Interviewer: How does a binder grip a helical surface crowded with carboxylates, with only a small hydrophobic patch among them?

Designer: That is the problem at this site on TraF, a conjugal transfer protein from Aliivibrio, here facing an 88-residue minibinder. Every structure and effect I describe is computed, not measured.

Interviewer: The target sequence is: PEGPQGPEGPQGPEGPSGPDESAILDDMNDSLNDMASEISQGGLTPSEIDDMQAELDDMQTELDALPDSPEKAGVQEDIDELNNFLEDLES

The starting binder is: DRVRRAMRRIEAAFERAYRSASDEELRELLVRRIFGKPPIYLVRFLRIERESPGEPAAEVDARYDALFARFQAEIAAVIDEHRRRRAA

Predicted complex (target, then binder):
């Protein structure tokens, strides 16, 4: 009936974000963009990396509480990218 | 280097969209949604460089191109959102 990934996978139904969810996601995007800017400058100390990882964990918790949406998926991808980068820096 | 060229492409794509925007409302939306994004793309390009030693150049170039296309798709989504708002 559909493409190779069925519509009933681990994702719930998607719809546009409501006004309150959209504002929350916009704030998350602002925080992620600021964090990415700091990361791109380099020179992070281990303490700064830990603080950023804690911020990403808090953000993940807030994100998980939001309904599925394309905006949520975008924020998820950015959280994952920054976590991967910070984890690589700890190595 | 590849990262510097990729960032120039990212910046140029935003500038083109901004200059060609149909009205001030769209320009404001592009600033709100897209202008802050280049640093995340820089992080993504830097990850390619960490992961790519030994990878064939054509495959590395394809990874850069895919990220650039993703940025262009984000711009297109903002333009489409604006179009929907005006049509409603």
């Amino acid at each position: 009936p559909e493409g190779p990934q069925g519509p009933e996978g681990p994702q719930g139904p998607e719809g546009p974000s409501g006004p309150d969810e959209s504002a929350i996601l916009d704030d998350m995007n602002d925080s992620l963009n600021d964090m990415a800017s700091e990361i791109s400058q380099g020179g992070l100390t281990p303490s700064e990396i830990d603080d950023m990882q804690a911020e990403l964990d808090d953000m993940q918790t807030e994100l998980d509480a939001l309904p599925d949406s394309p905006e949520k998926a975008g924020v998820q991808e950015d959280i994952d990218e920054l976590n991967n980068f910070l984890e690589d820096l700890e190595s | 280097d590849r990262v510097r060229r990729a960032m120039r492409r990212i910046e140029a794509a935003f500038e083109r969209a901004y200059r060609s925007a149909s009205d001030e409302e769209l320009r404001e939306l592009l600033v709100r949604r897209i202008f802050g994004k280049p640093p995340i793309y820089l992080v993504r390009f830097l990850r390619i460089e960490r992961e790519s030693p030994g990878e064939p150049a054509a495959e590395v170039d394809a990874r850069y191109d895919a990220l650039f296309a993703r940025f262009q798709a984000e711009i297109a989504a903002v333009i489409d959102e604006h179009r929907r708002r005006r049509a409603a």

Each design is compared with the parent, the best so far. Does the binder mutation P39I make a better or a worse binder?

Designer: A far worse one, by prediction. P39, in the binder's second helix, rests against target A36 and S37. With isoleucine, the binder cannot be placed reliably. Perhaps a branched side chain fits this spot less well than proline's compact ring.

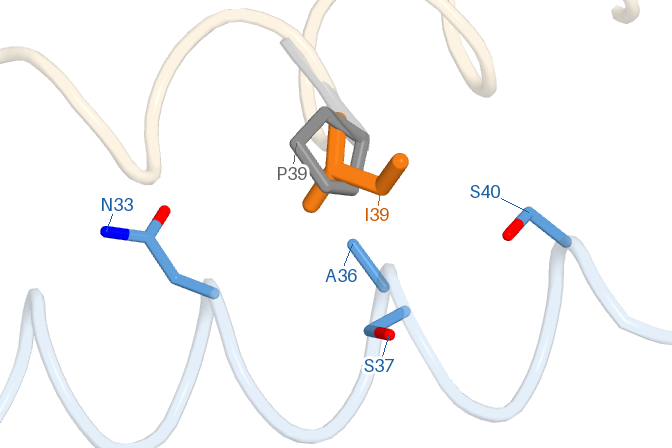
P39I near target A36 and S37, with the old side chain gray, the new one orange and target residues blue. The close-ups each come from a single predicted structure, whose polar contacts are dashed; only those that persist from model to model count as bonds in the text.

Interviewer: Does R33M/V43E/R44E improve or worsen binding?

Designer: It greatly worsens predicted binding, leaving no dependable pose. In the parent, R33 pairs with target D26, R44 pairs with target D78 and E81, and V43 nestles among target A36, L82 and F85. Putting carboxylates beside both acids and hydrophobic groups is probably costly, though the mutations' effects cannot be separated.

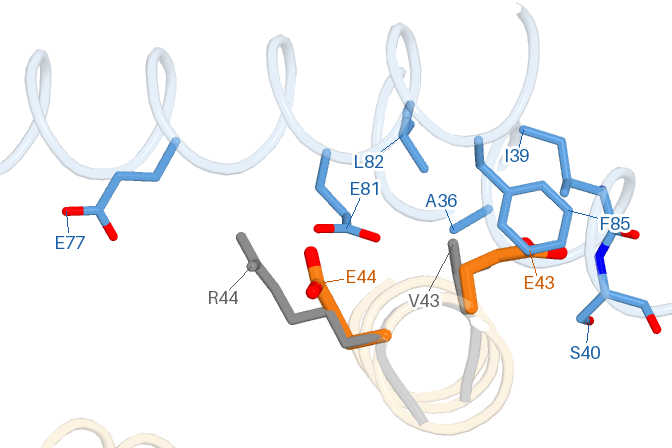
V43E/R44E laid onto the parent's pose, near target A36, E81, L82 and F85.

Interviewer: Does K37H damage the interface?

Designer: Yes, binding is expected to suffer. Lysine forms a salt bridge with target D78, which the shorter, mostly neutral histidine only grazes. Binder R32 and R33 also lose their salt bridges, while binder I40 trades target L32 for L82.

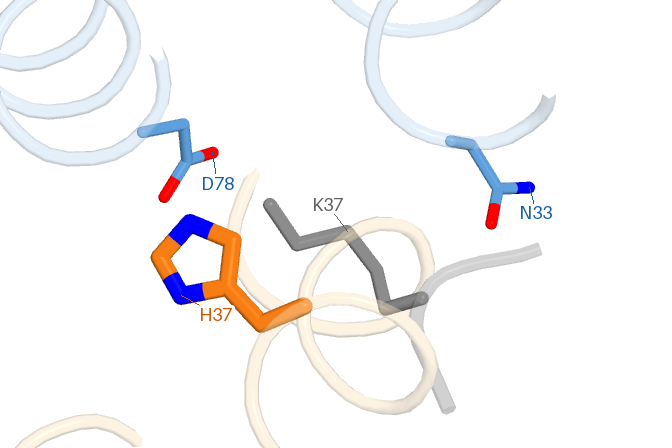
K37H beside target N33 and D78.

Interviewer: Would P39L/R44W leave binding unaffected?

Designer: No, predicted binding drops sharply, and the pose becomes uncertain. The binder gives up both the proline against target A36 and S37 and the arginine bridging target D78 and E81. Added bulk, lost charge or both could be responsible.

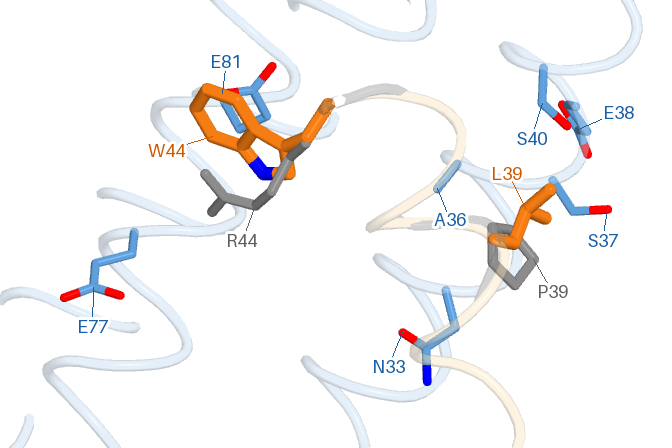
P39L/R44W laid onto the parent's pose, near target A36, S37, E77 and E81.

Interviewer: Would K37N be a step backward?

Designer: Yes, modelled binding worsens, with no trustworthy placement. Asparagine is short and neutral, so it cannot keep the salt bridge to target D78. As with histidine, this suggests that the parent benefits from lysine's charge and reach.

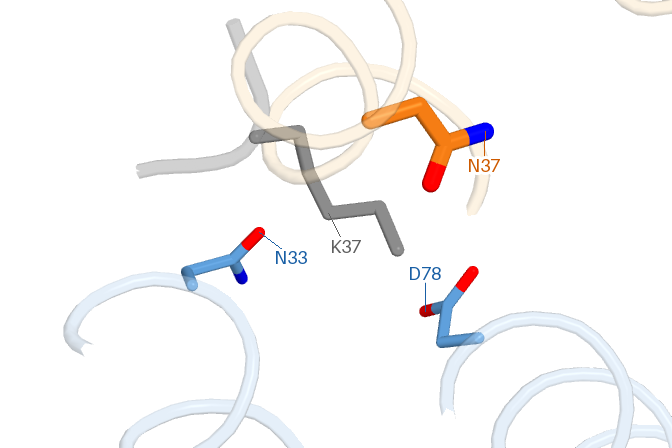
K37N beside target N33 and D78.

Interviewer: Is the binder better or worse with R33D/K37S/E74D?

Designer: Far worse in the prediction, which settles on no convincing complex. Binder R33 and K37 pair with target D26 and D78, while binder E74 has no lasting contact. Removing two positive charges and adding a negative one plausibly weakens attraction to this acidic surface.

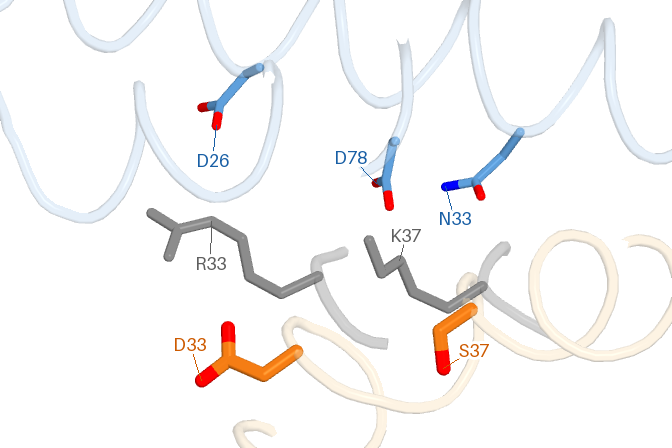
R33D/K37S near target D26, N33 and D78.

Interviewer: Does R44E/R70Y help or hurt binding?

Designer: It hurts predicted binding badly, and no reliable pose emerges. R44 and R70, the latter in the binder's third helix, together engage target E77, D78 and E81. Glutamate probably repels that cluster, and tyrosine has no charge to offer it.

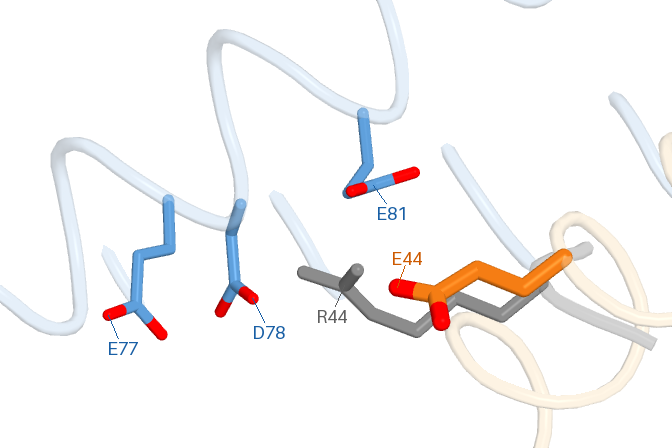
R44E facing target E77, D78 and E81.

Interviewer: Does R32Y harm the interface?

Designer: Yes, computed binding suffers. Arginine's salt bridge to target D30 gives way to a tyrosine that merely brushes target D26 and D30. Binder R44 also loses its bridge to target E81. An aromatic ring seems a poor substitute for charge here.

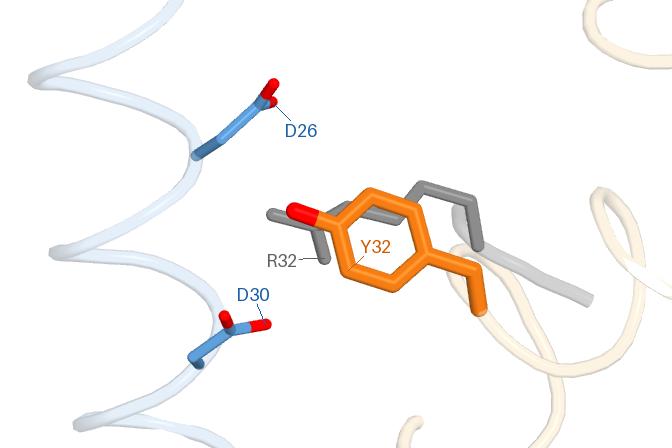
R32Y beside target D26 and D30.

Interviewer: Is it true that R44H leaves binding unchanged?

Designer: No, predicted binding falls steeply, and the binder's placement is unresolved. This mutation isolates R44, which hydrogen-bonds to the backbone of target E77 as well as bridging D78 and E81. Histidine presumably lacks the length and steady charge to serve all three.

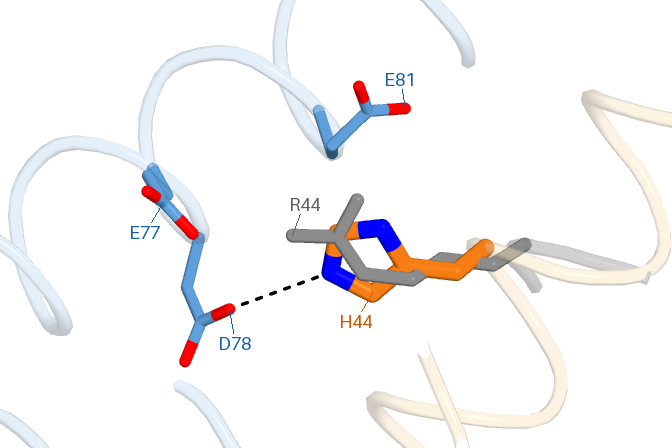
R44H facing target E77, D78 and E81.

Interviewer: Would R50F set the binder back?

Designer: Yes, modelled binding weakens. Binder R50 lies against target D88, and with phenylalanine there is no dependable pose to inspect. My inference is that a carboxylate prefers a positive neighbour to a nonpolar ring.

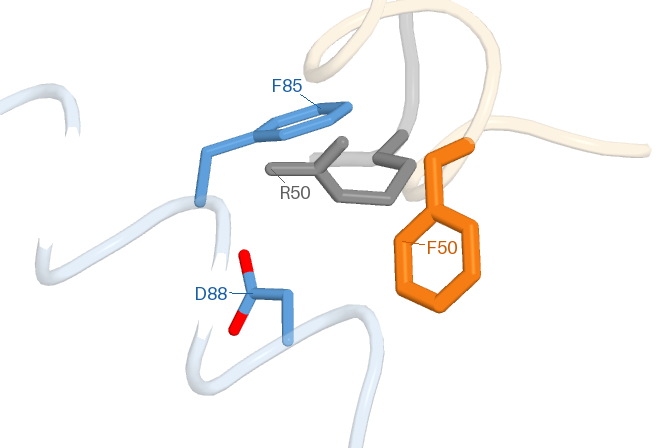
R50F near target F85 and D88.

Interviewer: Does R44N give a better or a worse binder?

Designer: A worse one, by prediction, with an uncertain pose. Asparagine can donate hydrogen bonds but cannot replace the salt bridges to target D78 and E81. The contacts don't explain why it costs less than histidine.

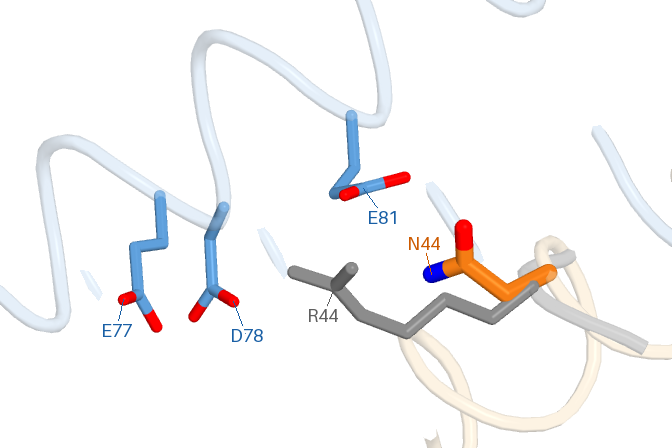
R44N facing target E77, D78 and E81.

Interviewer: Can you tell me whether R47M improves or worsens binding?

Designer: It improves predicted binding. Arginine lies along target E81 and pairs with it, whereas methionine settles against target F85 and D88. Covering the aromatic ring with a flexible, nonpolar side chain apparently outweighs the lost salt bridge. This design becomes the parent.

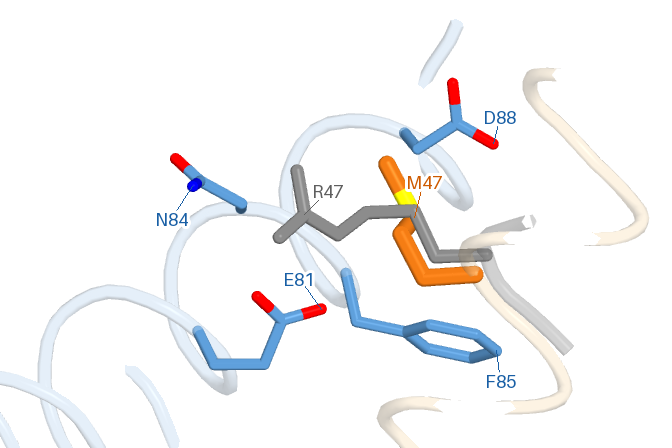
R47M among target E81, N84, F85 and D88.

Interviewer: Does R50H/R70N damage the interface?

Designer: Yes, binding is expected to suffer severely, and no credible pose remains. In this parent, R50 touches target F85 and pairs with D88, while R70 pairs with target E77. Two shorter, largely neutral replacements probably forfeit both attractions.

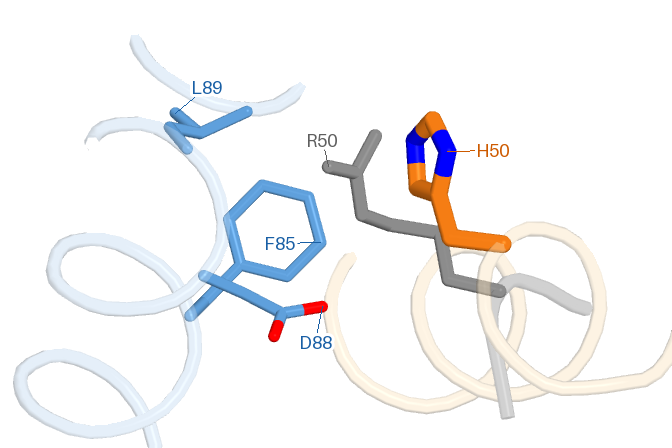
R50H near target F85, D88 and L89.

Interviewer: Would binding stay the same with R44G/R50N?

Designer: No, computed binding drops a long way. Glycine makes just a backbone hydrogen bond to target E81 in place of R44's network. Asparagine loses the bridge to target D88 and hardly reaches F85, and binder E51 now sits near target D88, like charge against like. New contacts from binder M47 to target N84 and binder R70 to target E81 evidently don't compensate.

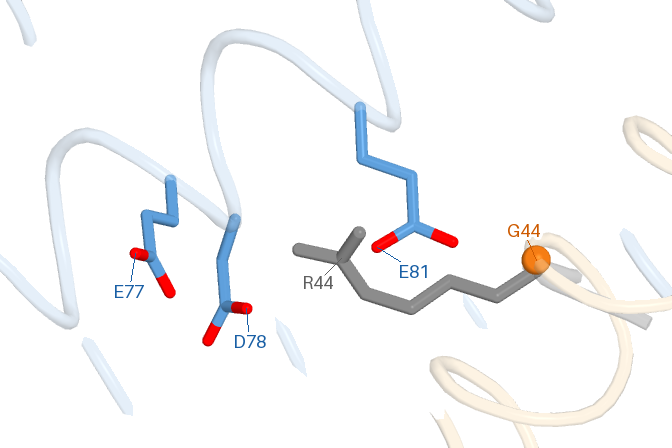
R44G facing target E77, D78 and E81.

Interviewer: Would R32K/I40M/A76D be a step backward?

Designer: No, a predicted step forward. R32 has no stable partner in this parent, but lysine pairs with target D26. Methionine keeps isoleucine's contacts with target A36, D78 and L82, and binder position 76 makes no lasting contact either way. Binder R70 gains a bridge to target E81, while R44 stops packing against that residue. The added salt bridges may help, but no single mutation can take the credit. All three carry forward.

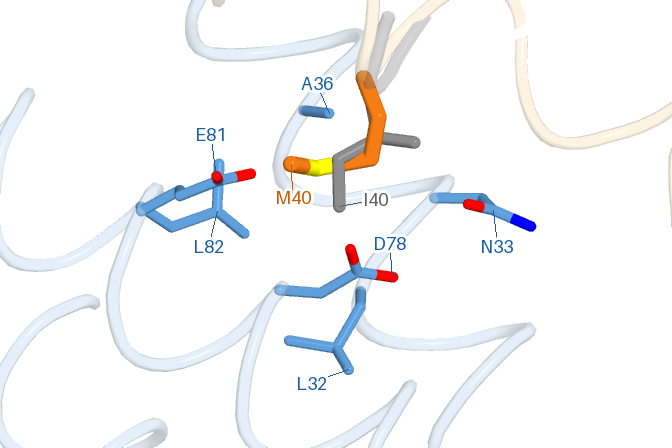
I40M among target L32, A36, D78 and L82.

Interviewer: Does R50E/R70H make the binder better or worse?

Designer: Far worse, as modelled. Binder R50 now lies against target F85 and L89 and holds D88 by both backbone and side chain. Glutamate instead puts negative charge beside that aspartate. Histidine reduces R70's bridges with target E77 and E81 to a hydrogen bond with E77. Packing shifts elsewhere too, but repulsion and lost charge pairing are the likelier causes.

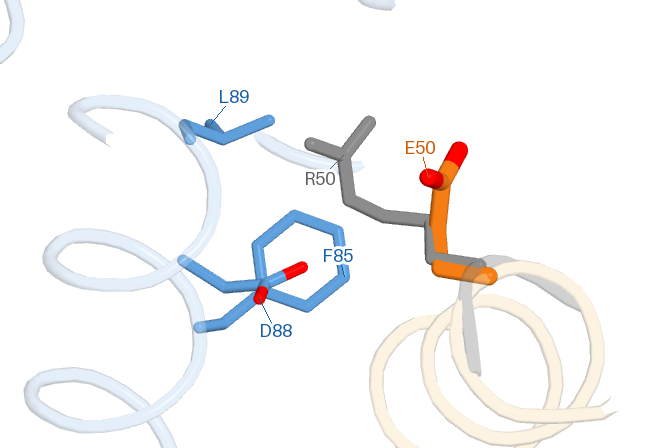
R50E near target F85, D88 and L89.

Interviewer: Does L42H/L46Q strengthen or weaken binding?

Designer: It strengthens predicted binding, so both mutations are kept. Histidine rests on target S40 as leucine does. Glutamine preserves L46's contacts with target S40 and F85 and adds a hydrogen bond to the S40 backbone. That bond may explain the gain, although the mutations come together, and binder K37 loses its bridge to target D78.

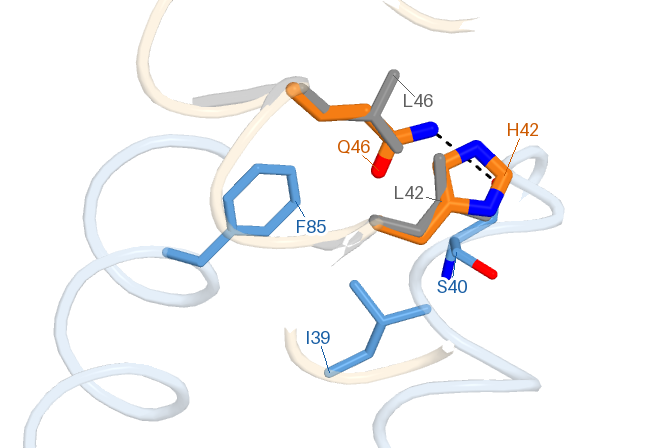
L42H/L46Q near target I39, S40 and F85.

Interviewer: Which design is best overall?

Designer: That one, carrying R32K/I40M/L42H/L46Q/R47M/A76D. It is predicted to bind far better than the start, with a confidently modelled interface.

Its sequence is: DRVRRAMRRIEAAFERAYRSASDEELRELLVKRIFGKPPMYHVRFQMIERESPGEPAAEVDARYDALFARFQAEIDAVIDEHRRRRAA

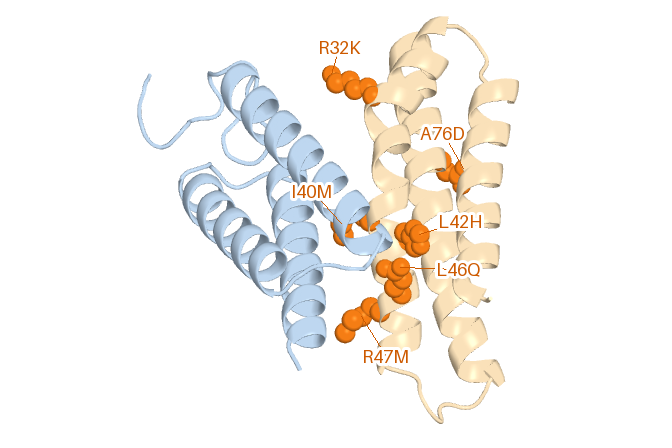
The whole final complex, with the target pale blue, the binder pale orange and side chains that differ from the start as orange spheres.

Interviewer: What does this target want from a binder?

Designer: The predictions favor a nonpolar centre flanked by long, positive side chains. On the binder, that means compact P39 against target A36 and S37, with M40, V43 and M47 covering the patch around target A36, L82 and F85. Polar H42 and Q46 suit the edge at target S40.

They also favor arginine at binder position 44 for target D78 and E81, at 50 for target D88, and probably at 70 for target E77 and E81, though that position never changes alone. Some salt bridges are dispensable, since the best design does without those from binder positions 37 and 47. The changes to avoid are bulkier side chains at 39, shortening or neutralizing the key arginines, and placing acids opposite the target's own.